Student: The target is a thioredoxin family protein from Cyanophyceae.

Target sequence: MMAMADLSWPALTLITRQGCCLCEGLQERLEALDPAPPLQCVDVDGDAQLQARFGLEVPVLMTASGEVLARVPPRLSGDRLADWLQRSLNSSNSA

Starting binder: SAGEERAILRTLVRRFKADIRRFVAQPLSGGERRERREFLRKQIEIFREVFGSDRAARELYALLN

Modelled complex:
């Protein structure tokens, strides 16, 4: 069990597209966190299955194991974003 | 904070307008244009749902037509 409040973030995958302003904004705000989660950015258009699943839904944030997280509200930054992300990692959208 | 959220909103609106203007100016094929328009439309809807700003969304849509 990860002690989120006292440790660094797990690695995350951000599914993006070139020319996606919401994607760019989210990446910037995640990278501005202190500490910032390790992010692997994946171009949705580089994989036909990703495009079929997420092409109109980017940005999509998921765990390294592939679990899709709830959509990050675009208005969140700083501590509120960190709190939201911690809660999202501790639970699923369906909870 | 409310101030931070307003700054993020202004930045996103500015970026959306720039993206839409670039889209309108681009010489895209009909298929590419249709696909890019649908993507931008979905992005505006996500923005509207999260920020609750129907006015900003309508302005962005008007640029997109």
């Amino acid at each position: 069990m990860m002690a989120m409040a006292d440790l660094s973030w797990p690695a995350l995958t951000l599914i993006t597209r070139q020319g996606c302003c919401l994607c760019e904004g989210l990446q910037e705000r995640l990278e501005a966190l202190d500490p910032a989660p390790p992010l692997q950015c994946v171009d949705v258009d580089g994989d036909a299955q990703l495009q079929a699943r997420f092409g109109l839904e980017v940005p999509v944030l998921m765990t390294a194991s592939g679990e899709v997280l709830a959509r990050v509200p675009p208005r969140l930054s700083g501590d509120r974003l960190a709190d939201w992300l911690q809660r999202s990692l501790n639970s699923s959208n369906s909870a | 904070s409310a101030g931070e959220e307003r700054a993020i909103l202004r930045t996103l609106v500015r970026r959306f307008k720039a993206d839409i203007r670039r889209f309108v100016a681009q010489p895209l094929s009909g298929g590419e244009r249709r696909e890019r328009r649908e993507f931008l439309r979905k992005q505006i809807e996500i923005f509207r749902e999260v920020f609750g700003s129907d006015r900003a969304a309508r302005e962005l849509y008007a640029l997109l037509n």

Tutor: All structures and binding effects here are computed predictions, with no experimental measurements behind them.

Student: Binder Gln43, in helix 2, hydrogen-bonds to the backbone of target Val58. Suppose lysine takes its place. What happens to binding?

Tutor: It probably weakens, so the starting design remains the parent, the best so far. The variant has no reliable placement on the target. Lysine may fit poorly where a neutral amide meets the backbone.

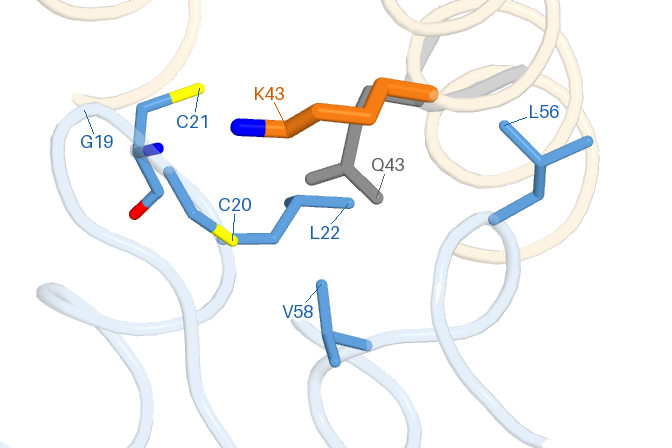
Lysine (orange) in place of binder Gln43 (gray), overlaid on the parent's pose, with target residues including Cys21, Leu22 and Val58 in blue. These views use one predicted model apiece and draw its polar contacts as dashes; the text follows the consensus of the predictions, so the two can differ.

Student: Binder Ala18, in helix 1, has no lasting target contact. Is lysine in its place predicted to strengthen or weaken binding?

Tutor: Neither; predicted binding stays about the same, and the parent stands. Lysine finds no steady partner either, so the position seems to lie outside the interface.

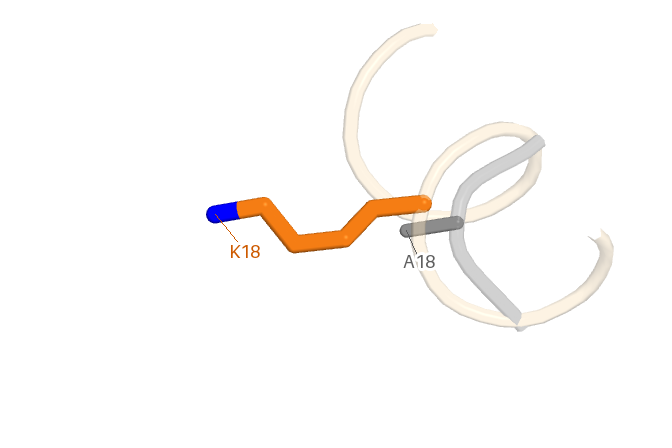
Lysine in place of binder Ala18, with no target residue near enough to draw.

Student: Binder Arg36, in helix 2, hydrogen-bonds to the backbone of target Gly19. What is the impact of glutamate in its place?

Tutor: Predicted binding strength decreases, so arginine stays. No dependable binding arrangement emerges, perhaps because glutamate reverses the charge and cannot donate a hydrogen bond.

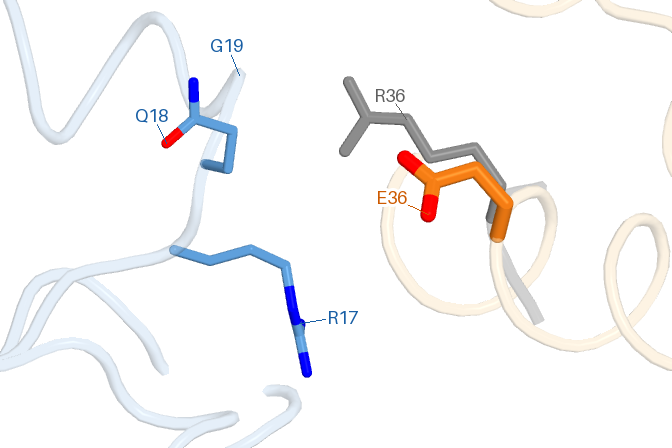
Glutamate in place of binder Arg36, near target Arg17, Gln18 and Gly19.

Student: Binder Ile8, in helix 1, rests against target Arg75. Suppose the next step puts arginine in its place.

Tutor: Binding probably changes little, and the parent is kept. The new arginine hydrogen-bonds to target Ser77 and the Arg75 backbone, which may offset the lost packing.

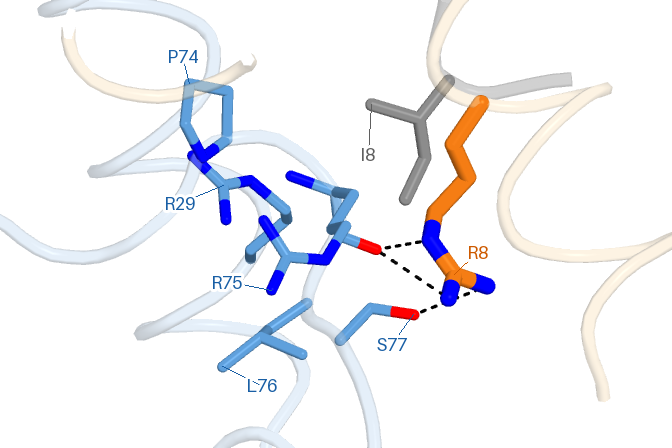
Arginine in place of binder Ile8, near target Arg29, Arg75 and Ser77.

Student: Binder Arg15, in helix 1, forms a salt bridge with target Glu28. Does glutamine in its place strengthen or weaken predicted binding?

Tutor: Neither, so arginine remains. Glutamine lies against target Cys21 instead, suggesting that this salt bridge is replaceable.

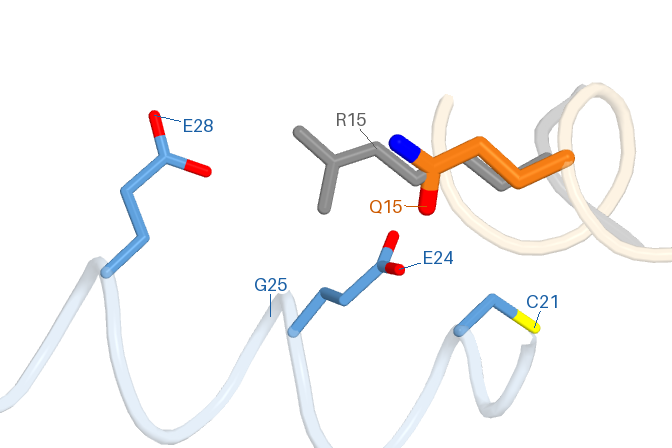
Glutamine in place of binder Arg15, near target Cys21, Glu24 and Glu28.

Student: Binder Phe39, in helix 2, nestles among target Arg17, Cys20, Leu56 and Val58. What is the effect of glutamine in its place?

Tutor: Computed binding strength is essentially unaffected, and the parent stands. Glutamine keeps only the Arg17 contact, while binder Ile46 and Val50 shift their contacts. That does not readily explain why losing the ring costs so little.

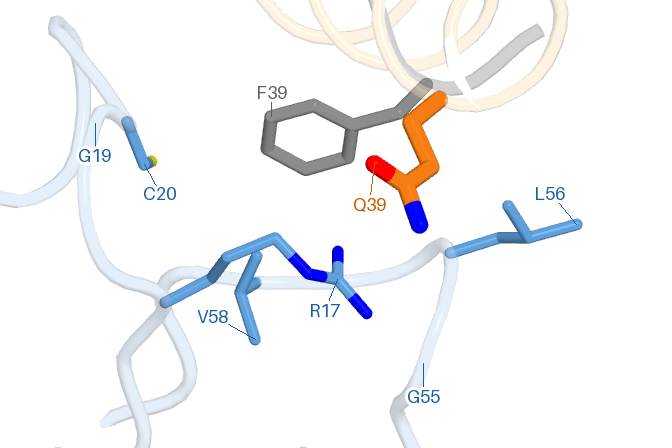
Glutamine in place of binder Phe39, near target Arg17, Cys20, Leu56 and Val58.

Student: Binder Ile46, in helix 2, touches target Leu22 and Arg71. What would happen with proline in its place?

Tutor: Binding would probably weaken, so isoleucine stays. The variant's position on the target is uncertain. Proline lacks a backbone amide hydrogen and likely distorts the helix.

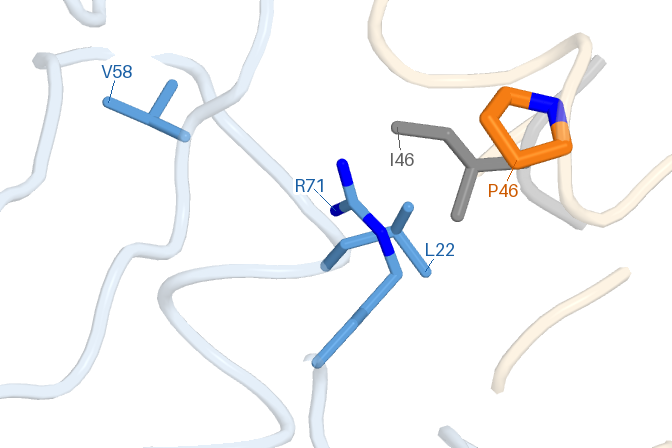
Proline in place of binder Ile46, overlaid on the parent's pose, near target Leu22, Val58 and Arg71.

Student: Binder Thr11, in helix 1, makes no consistent target contact. Is isoleucine in its place expected to help or hurt binding?

Tutor: Neither, and threonine is kept. Isoleucine also fails to engage the target, presumably leaving its hydrophobic surface unused. Binder Val50 loses touch with target Pro73, at no evident cost.

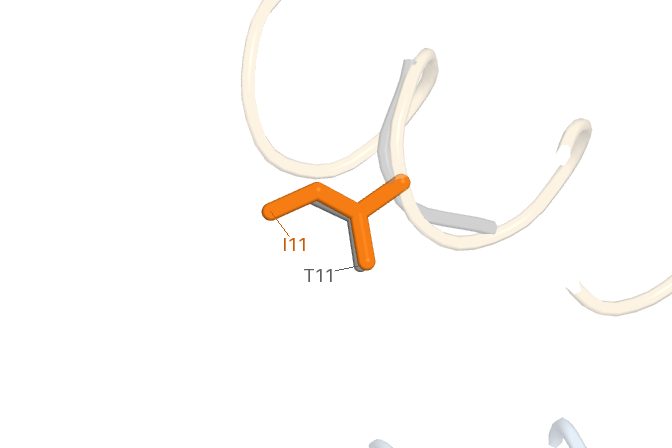
Isoleucine in place of binder Thr11, with no target residue near enough to draw.

Student: Binder Phe16, in helix 1, presses against target Cys21 and Leu22. How does alanine in its place affect binding?

Tutor: Predicted binding strength increases greatly, making this the new parent. Alanine only grazes Cys21, but binder Asp19 now meets target Gly19 and hydrogen-bonds to the Cys21 backbone, and binder Ile8 reaches target Arg29. Binder Gln43, Ile46 and Val50 lose their respective contacts with target Val58, Arg71 and Pro73. Removing the bulky ring may let helix 1 settle better.

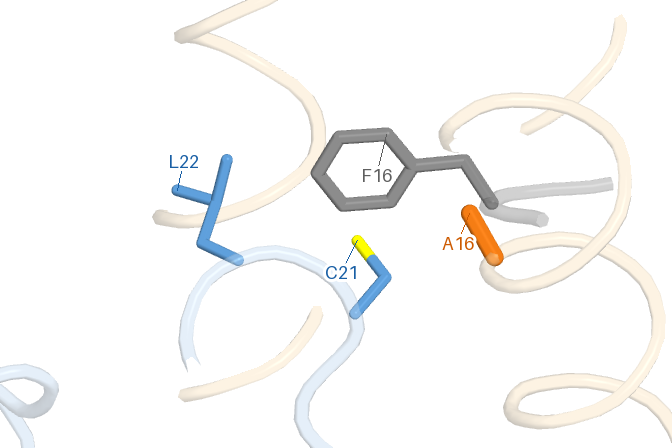
Alanine in place of binder Phe16, near target Cys21 and Leu22.

Student: Binder Glu5, in helix 1, touches target Arg75 and forms a salt bridge with target Arg80. Suppose threonine takes its place.

Tutor: Binding probably weakens sharply, so glutamate stays. Threonine hardly reaches Arg75, and binder Glu35 loses contact with target Leu56. A short, neutral side chain likely cannot complement this positive patch.

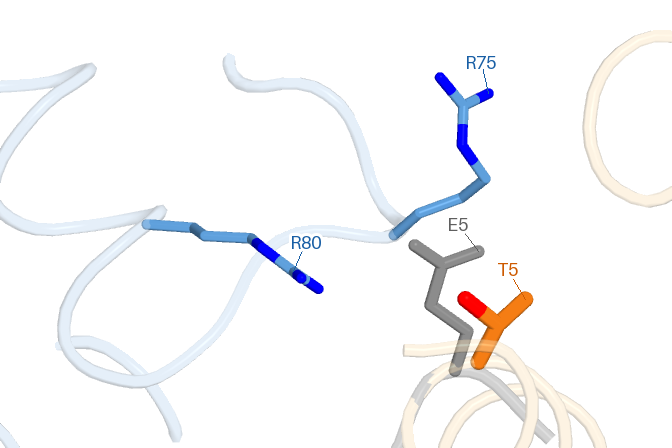
Threonine in place of binder Glu5, near target Arg75 and Arg80.

Student: Binder Ile8 now rests against target Arg29. Is serine in its place predicted to strengthen or weaken binding?

Tutor: It is predicted to weaken it greatly, and the parent stands. No trustworthy bound arrangement appears. Since arginine is tolerated here in the starting design, the trouble is probably serine's small size more than its polarity.

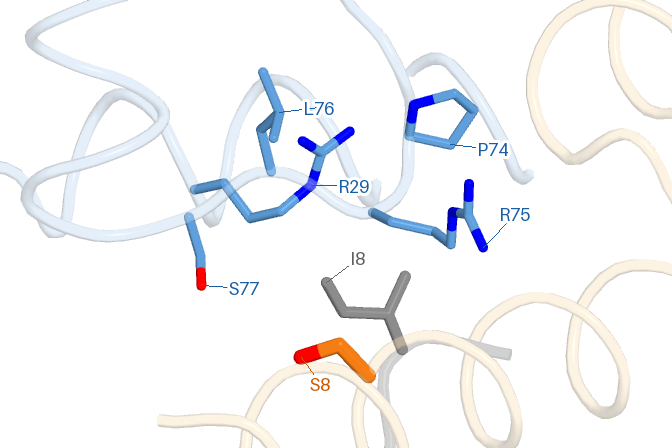
Serine in place of binder Ile8, near target Arg29 and Arg75.

Student: Binder Leu40, in helix 2, just brushes target Gly19. What is the impact of tyrosine in its place?

Tutor: Modelled binding strength increases, and the mutation joins Ala16 in the parent. Tyrosine lies against Gly19 and hydrogen-bonds to its backbone, which glycine leaves accessible. This apparently outweighs the contacts lost between binder Arg15 and target Cys21, and binder Glu35 and target Gln51.

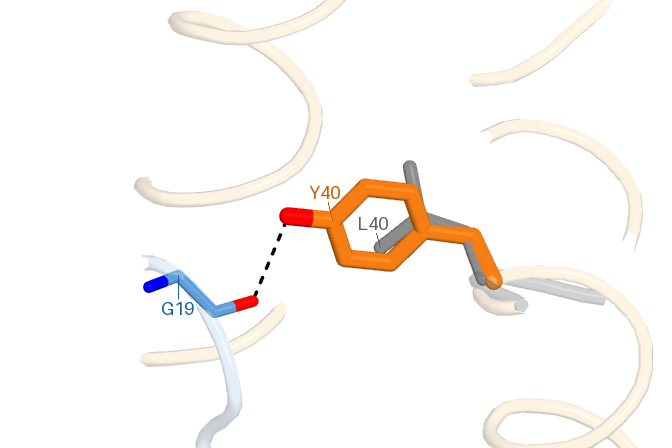
Tyrosine in place of binder Leu40, near target Gly19.

Student: In this parent, binder Ile8 touches target Arg29 and Arg75. What would tyrosine in its place do?

Tutor: Binding would likely improve, and this variant becomes the parent. Tyrosine rests on target Gly25 and Arg29 and hydrogen-bonds to the latter, so its reach and polar tip probably both help. Binder Glu5 trades packing for a salt bridge with Arg75, binder Gln43 hydrogen-bonds to the target's Cys21 backbone, and binder Ile46 meets target Pro74, though binder Leu12 leaves target Leu22.

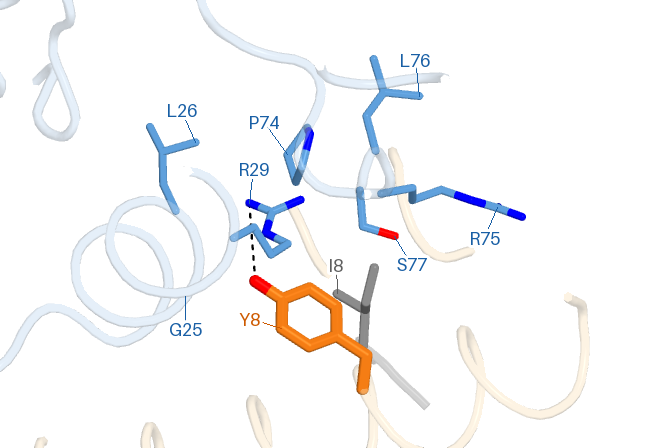
Tyrosine in place of binder Ile8, near target Gly25, Arg29 and Arg75.

Student: Binder Phe47, in helix 2, sits against target Cys21. Does isoleucine in its place strengthen or weaken binding?

Tutor: It is predicted to weaken it, so phenylalanine stays. Isoleucine scarcely contacts Cys21, and binder Gln43 loses its hydrogen bond there. The shorter, branched side chain seems unable to fill the ring's space.

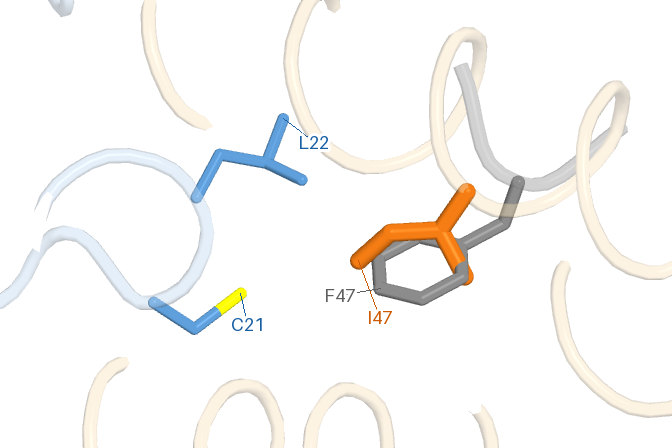
Isoleucine in place of binder Phe47, near target Cys21 and Leu22.

Student: Binder Val50, in helix 2, touches target Pro74 and Arg75, and its backbone hydrogen-bonds to Arg75. How does alanine in its place affect binding?

Tutor: Predicted binding strength decreases, and valine is kept. Alanine retains the hydrogen bond and the Pro74 contact but loses the packing against Arg75. Binder Ile46 shifts from Pro74 to target Arg71, binder Phe47 leaves target Cys21, and binder Gln43 loses its hydrogen bond. Valine's bulk may keep the helix seated.

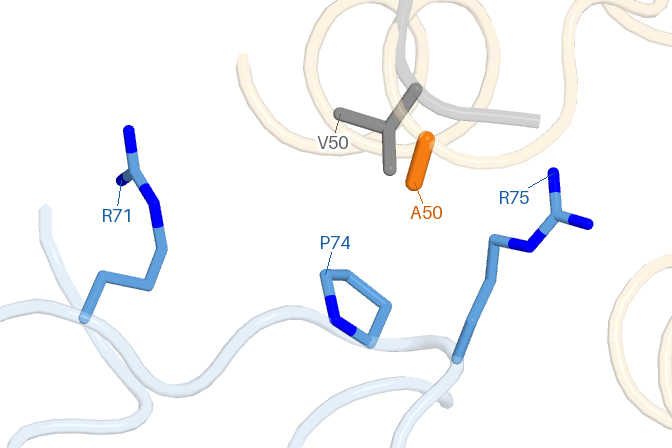
Alanine in place of binder Val50, near target Arg71, Pro74 and Arg75.

Student: Neighbouring binder Phe51 also leans on target Pro74 and Arg75. Suppose this step puts tyrosine in its place.

Tutor: Binding probably weakens, so the parent stands. Tyrosine keeps both contacts and adds a hydrogen bond to the Pro74 backbone. However, binder Tyr8 leaves target Gly25, binder Ile46 leaves Pro74, and binder Gln43 again loses its hydrogen bond. Accommodating the hydroxyl may disturb the wider fit.

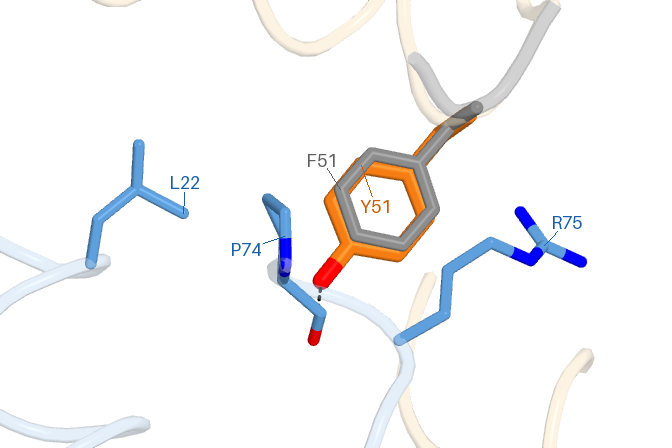
Tyrosine in place of binder Phe51, near target Leu22, Pro74 and Arg75.

Student: Which design ranks highest overall?

Tutor: The one with alanine in place of Phe16 and tyrosine in place of both Ile8 and Leu40. It is predicted to bind far better than the start, with a confidently modelled interface.

Its sequence: SAGEERAYLRTLVRRAKADIRRFVAQPLSGGERRERREFYRKQIEIFREVFGSDRAARELYALLN

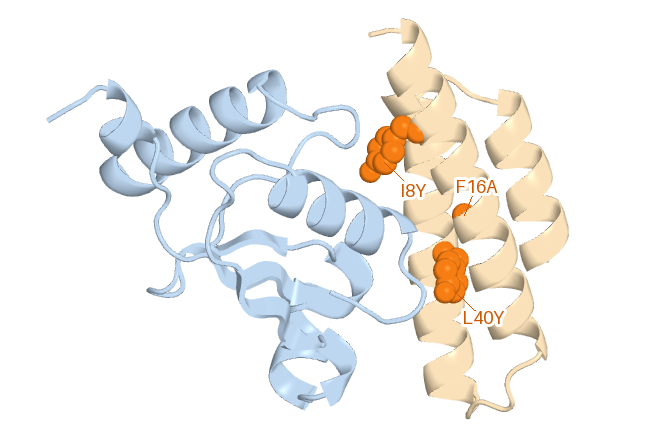
The whole final complex, with the target pale blue, the binder pale orange and the side chains that differ from the start as orange spheres.

Student: What does this target want from a binder?

Tutor: The predictions favor hydrophobic packing around target Cys21, Leu22, Pro74 and Arg75, supplied by binder Ile46, Phe47, Val50 and Phe51, together with a small residue at binder position 16. They favor tyrosines that can hydrogen-bond, at position 8 facing target Arg29 and at position 40 facing target Gly19. They also favor a negative charge at position 5, near the target's arginines, and, judging from the starting design, arginine over glutamate at 36 and a neutral amide over lysine at 43. Binder positions 11, 15, 18 and 39 tolerate the one mutation tried at each.

They disfavor proline at 46, a bulky ring at 16, and smaller side chains at 5, 8, 47 or 50. Tyrosine at 51 is also disfavored: an added hydrogen bond need not improve predicted binding when other contacts slip.